Student: The target is a nucleotidyltransferase domain-containing protein from Thermococcus sp.: MSIIEQLRRDFRPFKDDCMGILLYGSYVRGEATERSDVDVCLVNPKAGTYERVLERLGGKYDVKVFEELPLYIQIEVIKNHRVIYGDELELSEYFYRFRKL

The starting nanobody, numbered sequentially rather than by an antibody scheme, is: QVQLQESGGGLVQAGGSLRLSCAASGRTSPIYSMGWFRQAPGTEREFVAAINRKSGSTYYADSVKGRFTISIDKAKNTVYLQMNSLKPEDTAVYYCAAEERYGEYEAILYWGQGTQVTVSS

The predicted pose of the binder on its target:
């Protein structure tokens, strides 16, 4: 089972509680090593969603909230990610706002 | 309005350790995150590690995960980078950075002067 299929199965309960659920980091760049974390980013999660995700999945995945990331990590996520759940057009328009420079 | 002062750089043998410090002074209440970048000669400045000041969440470049640890002393507005298992590839000038947020999508990065880390074979 691919990492993408695994992520879609695991995050399915949360798919409607975020604007997006993204894979990023070394797995997206094809640079994952034998003990690389699987980095997942929640975009604009509803109140309480991050905590519920951590309770259920925090042992399997390194989960972060996009809006809380430092700026240059936000930029990296915008540039290199895979959408697990979320409307790609909506996400693209949202991400465009973070490129004011 | 924020001044950053790095310290702790130096020369170390491969496999060794160093601890970098960065003290923030001036108008520090709006600092959202602090972190470290590095730049070797002939390369672009690259991200190393960052920490969200409020939540304590940490972020690492893949090349340093498992070897470097970032931490913060909020009372002193000081961020630390513990660098273990150092490799010659870690040789660079290390810059502290602080992110001040203003507005929903806008931020300013402040930079320190840099501290040299040299890892010999």
């Amino acid at each position: 089972m691919s990492i993408i299929e695994q992520l879609r199965r695991d995050f399915r309960p949360f798919k409607d509680d975020c604007m997006g659920i993204l894979l990023y980091g070394s797995y997206v760049r094809g640079e994952a090593t034998e003990r690389s974390d699987v980095d997942v980013c929640l975009v604009n999660p509803k109140a309480g969603t991050y905590e519920r995700v951590l309770e259920r999945l925090g042992g399997k995945y390194d989960v972060k909230v996009f809006e809380e990331l430092p700026l240059y990590i936000q930029i990296e996520v915008i540039k290199n990610h895979r959408v697990i759940y979320g409307d790609e057009l909506e996400l693209s328009e949202y991400f465009y706002r973070f490129r004011k420079l | 309005q924020v001044q950053l002062q790095e310290s702790g750089g130096g020369l170390v043998q491969a496999g060794g350790s160093l601890r970098l410090s960065c003290a923030a002074s001036g108008r520090t209440s709006p600092i959202y995150s602090m972190g470290w970048f590095r730049q070797a000669p002939g390369t672009e400045r690259e991200f190393v590690a960052a920490i969200n000041r409020k939540s304590g969440s940490t972020y690492y470049a893949d090349s340093v995960k498992g070897r470097f640890t970032i931490s913060i002393d909020k009372a002193k507005n000081t961020v630390y980078l513990q660098m273990n298992s150092l490799k010659p590839e870690d040789t660079a000038v290390y810059y502290c950075a602080a992110e001040e947020r203003y507005g929903e999508y806008e931020a300013i990065l402040y930079w320190g002067q840099g501290t040299q880390v040299t890892v010999s074979s």

All structures and binding outcomes here are computed predictions, untested by experiment.

What happens with N52Q+R101G, in the binder's CDR2 and CDR3 loops?

Tutor: The pair is predicted to diminish binding sharply. Binder N52 hydrogen-bonds to the backbone of target E68, while binder R101 bonds to target Q74 and the backbone of E67 and L69. Glycine has no side chain to replace arginine's, but the candidate cannot be placed reliably, and either substitution could be responsible.

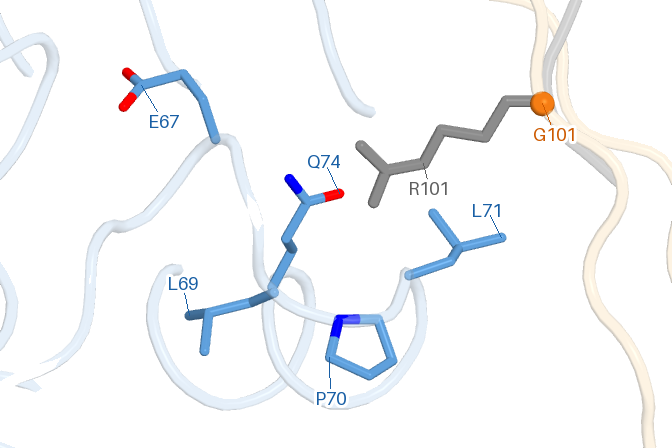
R101G is overlaid on the parent pose near target E67, L69 and Q74, with the old residue gray, the new orange and the target blue. In every panel, a dashed line is a polar contact in that particular model; some don't hold up in repeat predictions, and the text doesn't count them.

Student: What about A50W+E106L, in CDR2 and CDR3?

Tutor: By the model, this candidate is less likely to bind. Binder A50 rests against target P70, and binder E106 only grazes target K100. Tryptophan may be too bulky beside the proline, though no dependable pose confirms that.

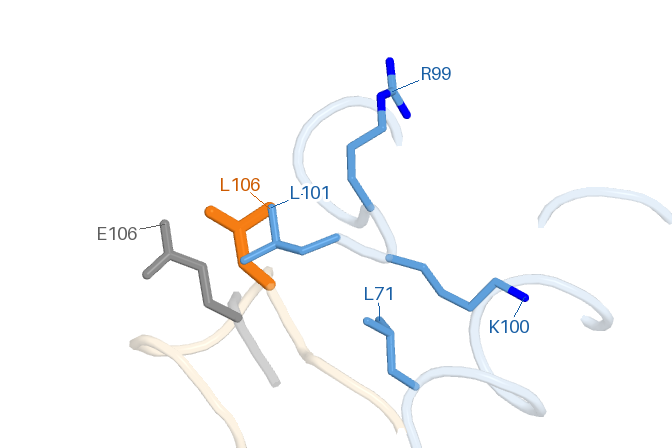
E106L is shown near target R99, K100 and L101.

Student: And Y59D+Y105N, in the same two loops?

Tutor: Predicted binding falls steeply. Binder Y59 lies against target K64, L69, P70 and I73, while binder Y105 contacts target R97 and F98 and hydrogen-bonds to R97. Short polar side chains probably cannot cover those surfaces as the rings do, but their placement is uncertain.

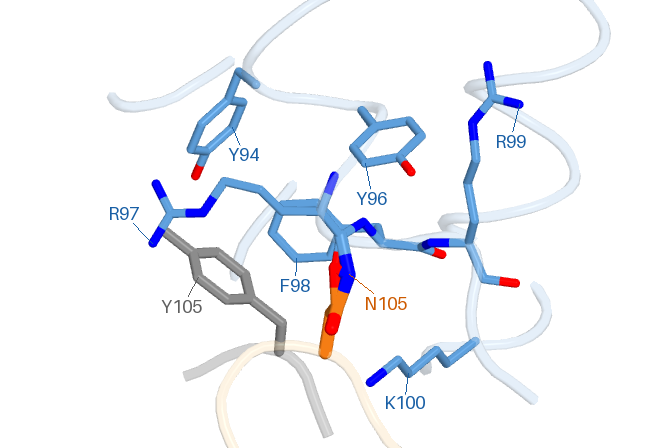
Y105N is shown with target Y94, R97 and F98.

Student: How does N52Y+A107L, again in CDR2 and CDR3, fare?

Tutor: It is far less likely to bind, by the model. A large ring replaces the asparagine that bonds to target E68, and leucine enlarges a residue that just brushes target L71. Crowding is plausible at either site, but no reliable complex emerges.

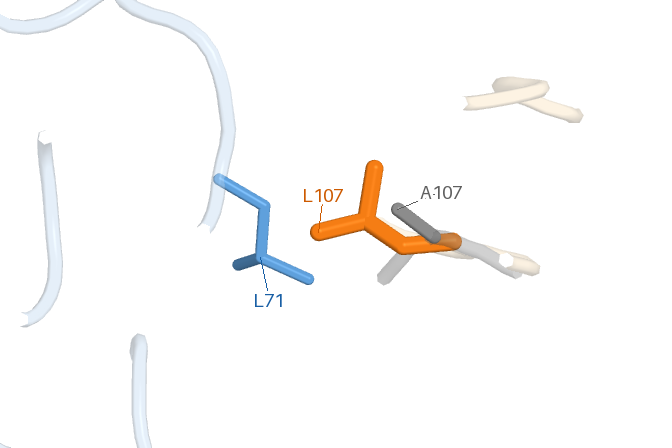
A107L is overlaid on the parent pose beside target L71.

Student: What does Y105M do alone?

Tutor: Predicted binding is essentially unchanged, so the starting design remains the parent sequence. Methionine loses the hydrogen bond to target R97 but keeps contact with R97 and F98 and adds Y94. This suggests that nonpolar packing can stand in for the tyrosine's bond.

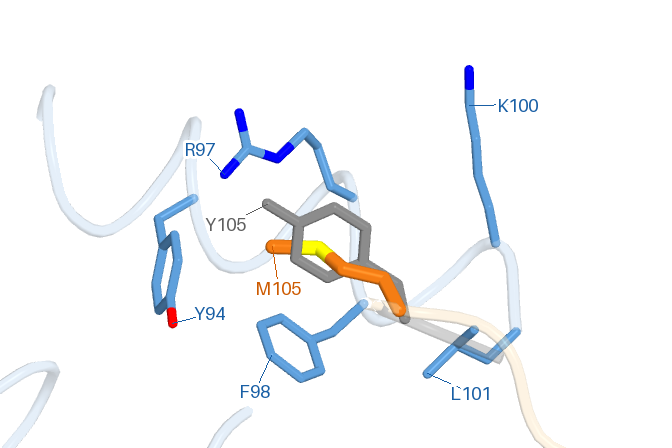
Y105M is shown with target Y94, R97 and F98.

Student: What about Y32S+S33G, in CDR1?

Tutor: The model expects much weaker binding. Binder Y32 leans on target E68 and bonds to its backbone, and binder S33 touches target P70. Trimming both may remove support and loosen the loop, though the new contacts cannot be established.

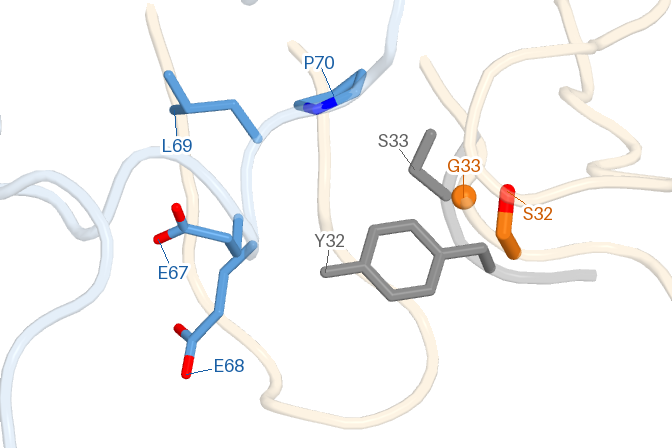
Y32S+S33G is shown with target E68, L69 and P70.

Student: And G35R+Y59E, in CDR1 and CDR2?

Tutor: Together they are predicted to diminish binding greatly, leaving no trustworthy pose. Binder G35 has no stable target contact, but arginine there could crowd the nanobody itself. Glutamate puts a charge where Y59 covers nonpolar target L69, P70 and I73.

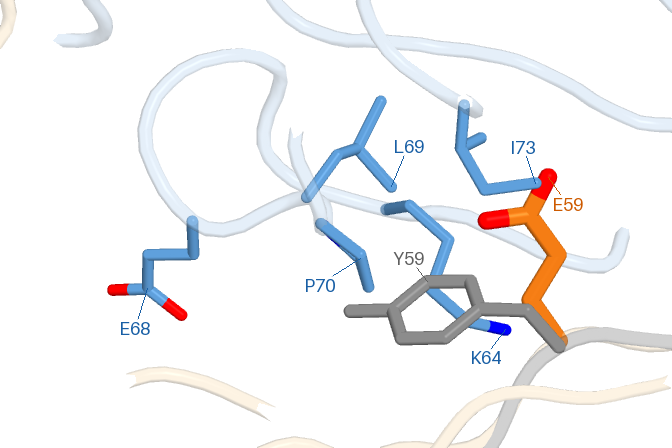
Y59E is overlaid on the parent pose near target K64, L69, P70 and I73.

Student: What follows from R101D by itself?

Tutor: Binding becomes far less likely, by the model. Arginine donates hydrogen bonds to target Q74 and the backbone of E67 and L69. Aspartate is shorter, negative and unable to donate them, which probably explains the loss, although its own position is unresolved.

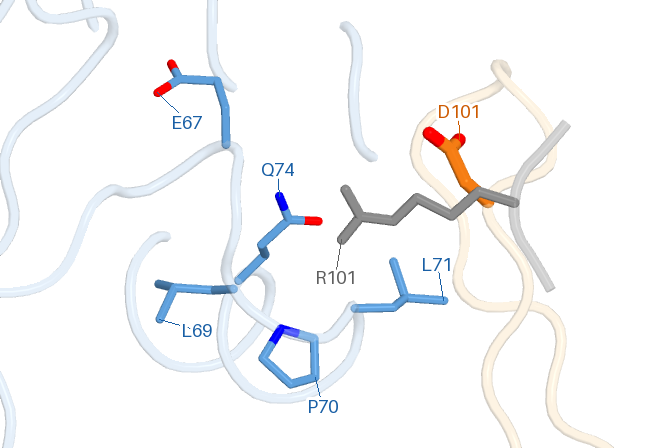
R101D is overlaid on the parent pose near target E67, L69 and Q74.

Student: How about A50L, in CDR2?

Tutor: It is predicted to boost binding, and it enters the parent sequence. Alanine reaches only target P70, whereas leucine also meets Y72 and I73 on the adjoining helix. It seems to fill out this hydrophobic patch with less bulk than the earlier tryptophan.

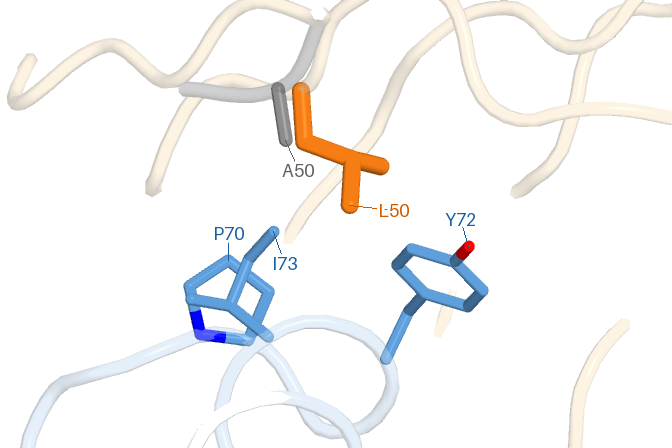
A50L is shown with target P70, Y72 and I73.

Student: What does R101M+Y105E, both in CDR3, do to that parent sequence?

Tutor: Expected binding drops heavily, and no convincing pose forms. Methionine cannot make arginine's bonds to target Q74 and the L69 backbone. Glutamate might attract target R97, but it gives up the ring that lies against R97 and F98. Both could contribute.

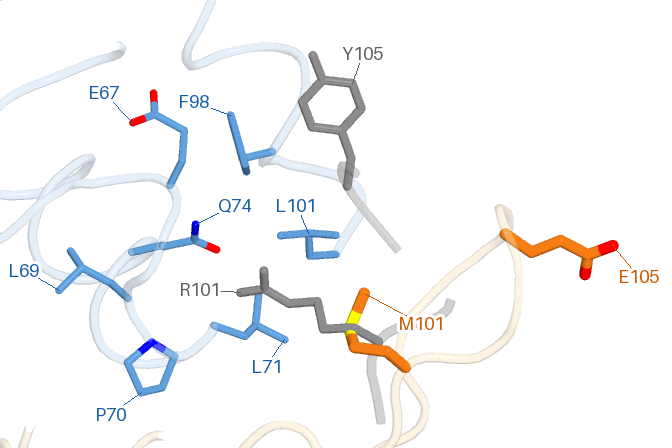
R101M+Y105E is overlaid on the parent pose near target L69, Q74 and F98.

Student: And Y59E on its own?

Tutor: This candidate is much less likely to bind, by the model, so Y59E is damaging even without G35R. Its contacts are uncertain, but any attraction to target K64 apparently cannot repay the lost ring over L69, P70 and I73.

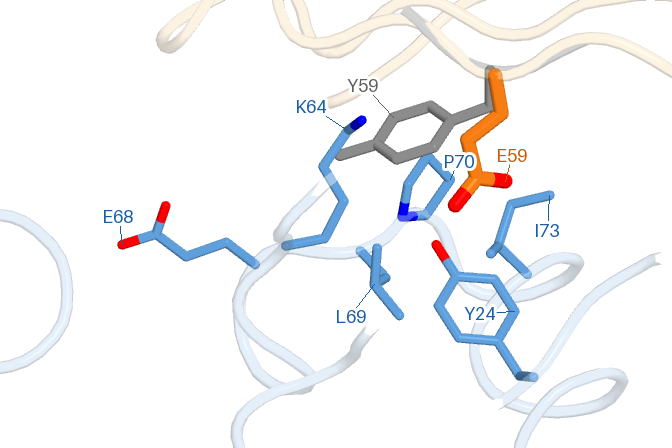
Y59E is overlaid on the parent pose beside target K64, L69, P70 and I73.

Student: What about Y32H+A107S, in CDR1 and CDR3?

Tutor: The pair is predicted to boost binding, and both are carried forward. Serine settles against target L71, which alanine only skims. Yet histidine gives up tyrosine's packing and backbone bond at target E68, and binder R101 loses its bond to target Q74. The contacts do not readily explain the gain, and neither substitution can take the credit alone.

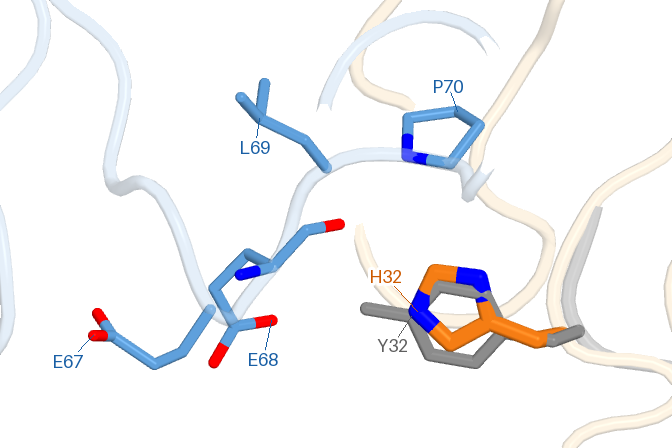
Y32H is shown with target E68, L69 and P70.

Student: How does L50A+E104L, in CDR2 and CDR3, compare?

Tutor: It diminishes predicted binding. Alanine keeps target P70 but loses I73, while binder position 104 hardly reaches target F98 with either side chain. Binder L109 does gain contact with target L71. Given the earlier A50L result, removing that leucine is the likelier cause.

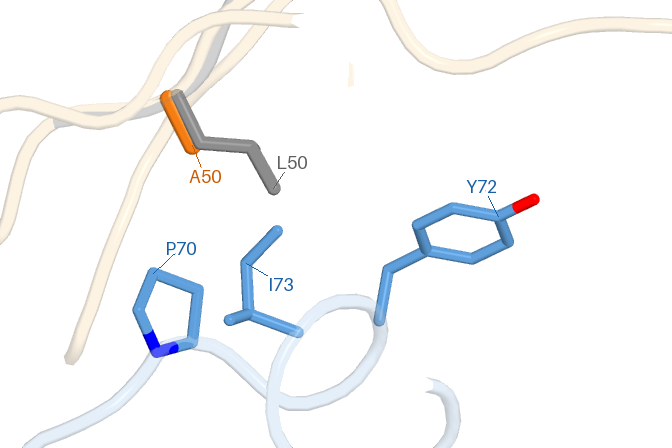
L50A is shown with target P70, Y72 and I73.

Student: And H32M+R101M, in CDR1 and CDR3?

Tutor: The model makes binding far less likely. Binder position 32 stays marginal. M101 lies against target L71 but lacks arginine's bonds to the E67 and L69 backbone. That loss probably dominates, despite a new bond from binder E99 to the backbone of target Y72.

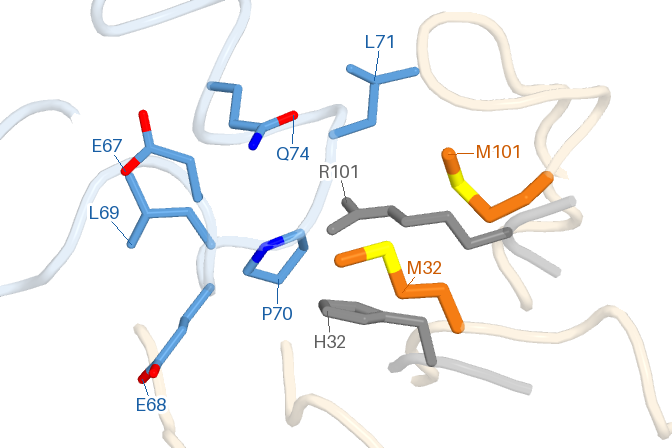
H32M+R101M is shown with target E67, E68, L69 and L71.

Student: What does S57R, in CDR2, do?

Tutor: It is predicted to diminish binding. Serine scarcely meets target K64, whereas arginine packs against target Y50 and hydrogen-bonds to it. These added contacts leave the decline unexplained, though repulsion from K64 is one possibility.

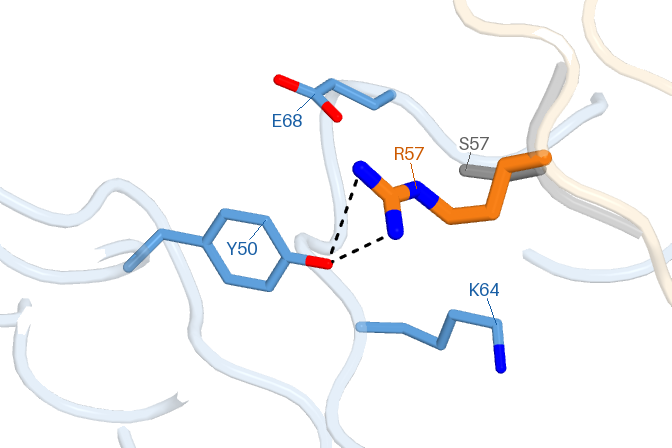
S57R is shown with target Y50, K64 and E68.

Student: What about N52V+Y105F, in CDR2 and CDR3?

Tutor: This candidate is more likely to bind, by the model, and becomes the parent sequence. Valine trades the backbone bond at target E68 for packing against P70. Phenylalanine drops the bond to target R97, stays against R97 and F98, and adds Y94. Elsewhere, binder H32 now rests on target E68, and binder L109 replaces S107 against target L71. Both substitutions exchange hydrogen bonds for nonpolar contact, which may suit these surfaces, but their effects cannot be separated.

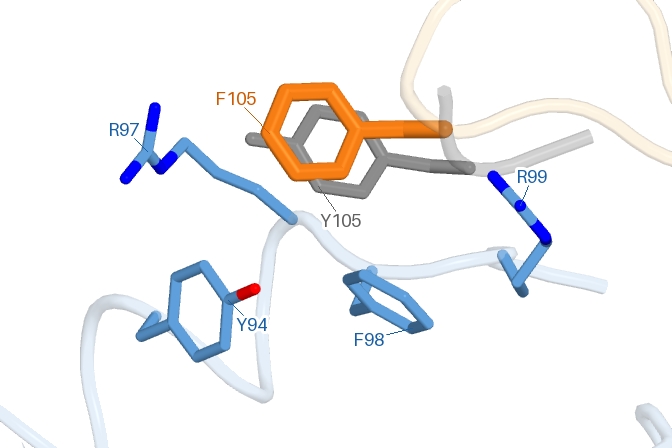
Y105F is shown with target Y94, R97 and F98.

Student: And R101W, in CDR3?

Tutor: A large loss of binding is predicted, with no credible pose. Tryptophan's rigid ring probably cannot reproduce the way arginine's flexible, charged side chain reaches the backbone of target E67 and L69.

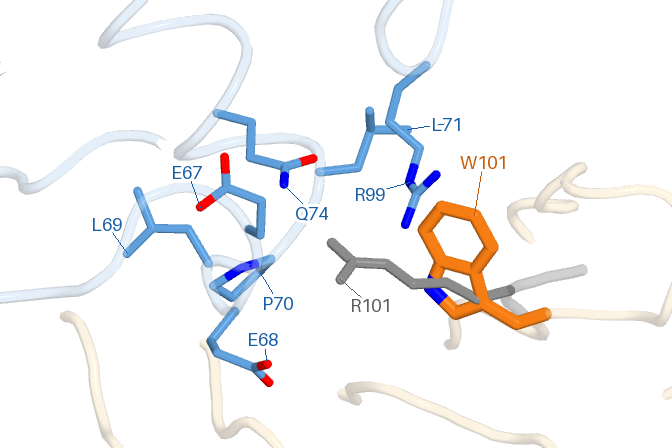
R101W is overlaid on the parent pose near target E67, L69 and Q74.

Student: Which design comes out best overall?

Tutor: The one carrying Y32H+A50L+N52V+Y105F+A107S, which has a confidently modelled interface and is predicted to be far more likely to bind than the start: QVQLQESGGGLVQAGGSLRLSCAASGRTSPIHSMGWFRQAPGTEREFVALIVRKSGSTYYADSVKGRFTISIDKAKNTVYLQMNSLKPEDTAVYYCAAEERYGEFESILYWGQGTQVTVSS

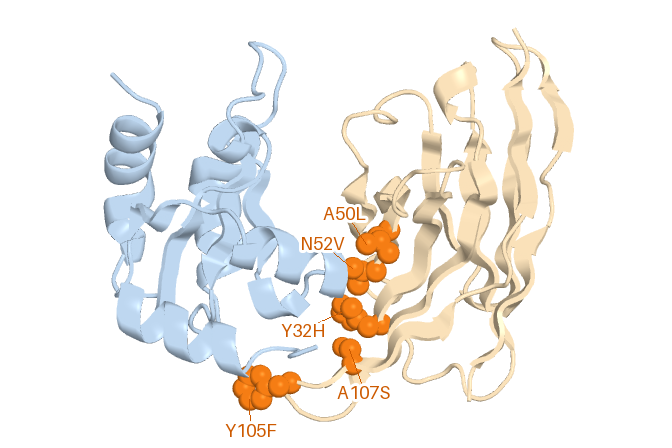
The final complex shows the target in pale blue and the binder in pale orange, with side chains that differ from the start as orange spheres.

Student: What does this target want from a binder?

Tutor: The predictions favor hydrophobic cover over target P70, Y72 and I73. That comes from leucine at binder position 50, tyrosine at 59 and valine at 52, alongside S33 and framework F37 and F47. A second patch, target Y94, R97 and F98, accepts an aromatic residue or methionine at binder position 105, with no apparent need for a hydroxyl.

They also favor arginine at binder position 101, bonding to the backbone of target E67 and L69; every candidate replacing it fares far worse. In the final model, binder H32 and E99 bond to the backbone of target E68 and L71 respectively, and binder D62 forms a salt bridge with target R29, though no candidate isolates their value.

The predictions argue against replacing binder R101, or placing an acidic residue at 59 or arginine at 57. More tentatively, since the evidence comes from pairs, they discourage large rings at 50 or 52 and shrinking 32 and 33 together.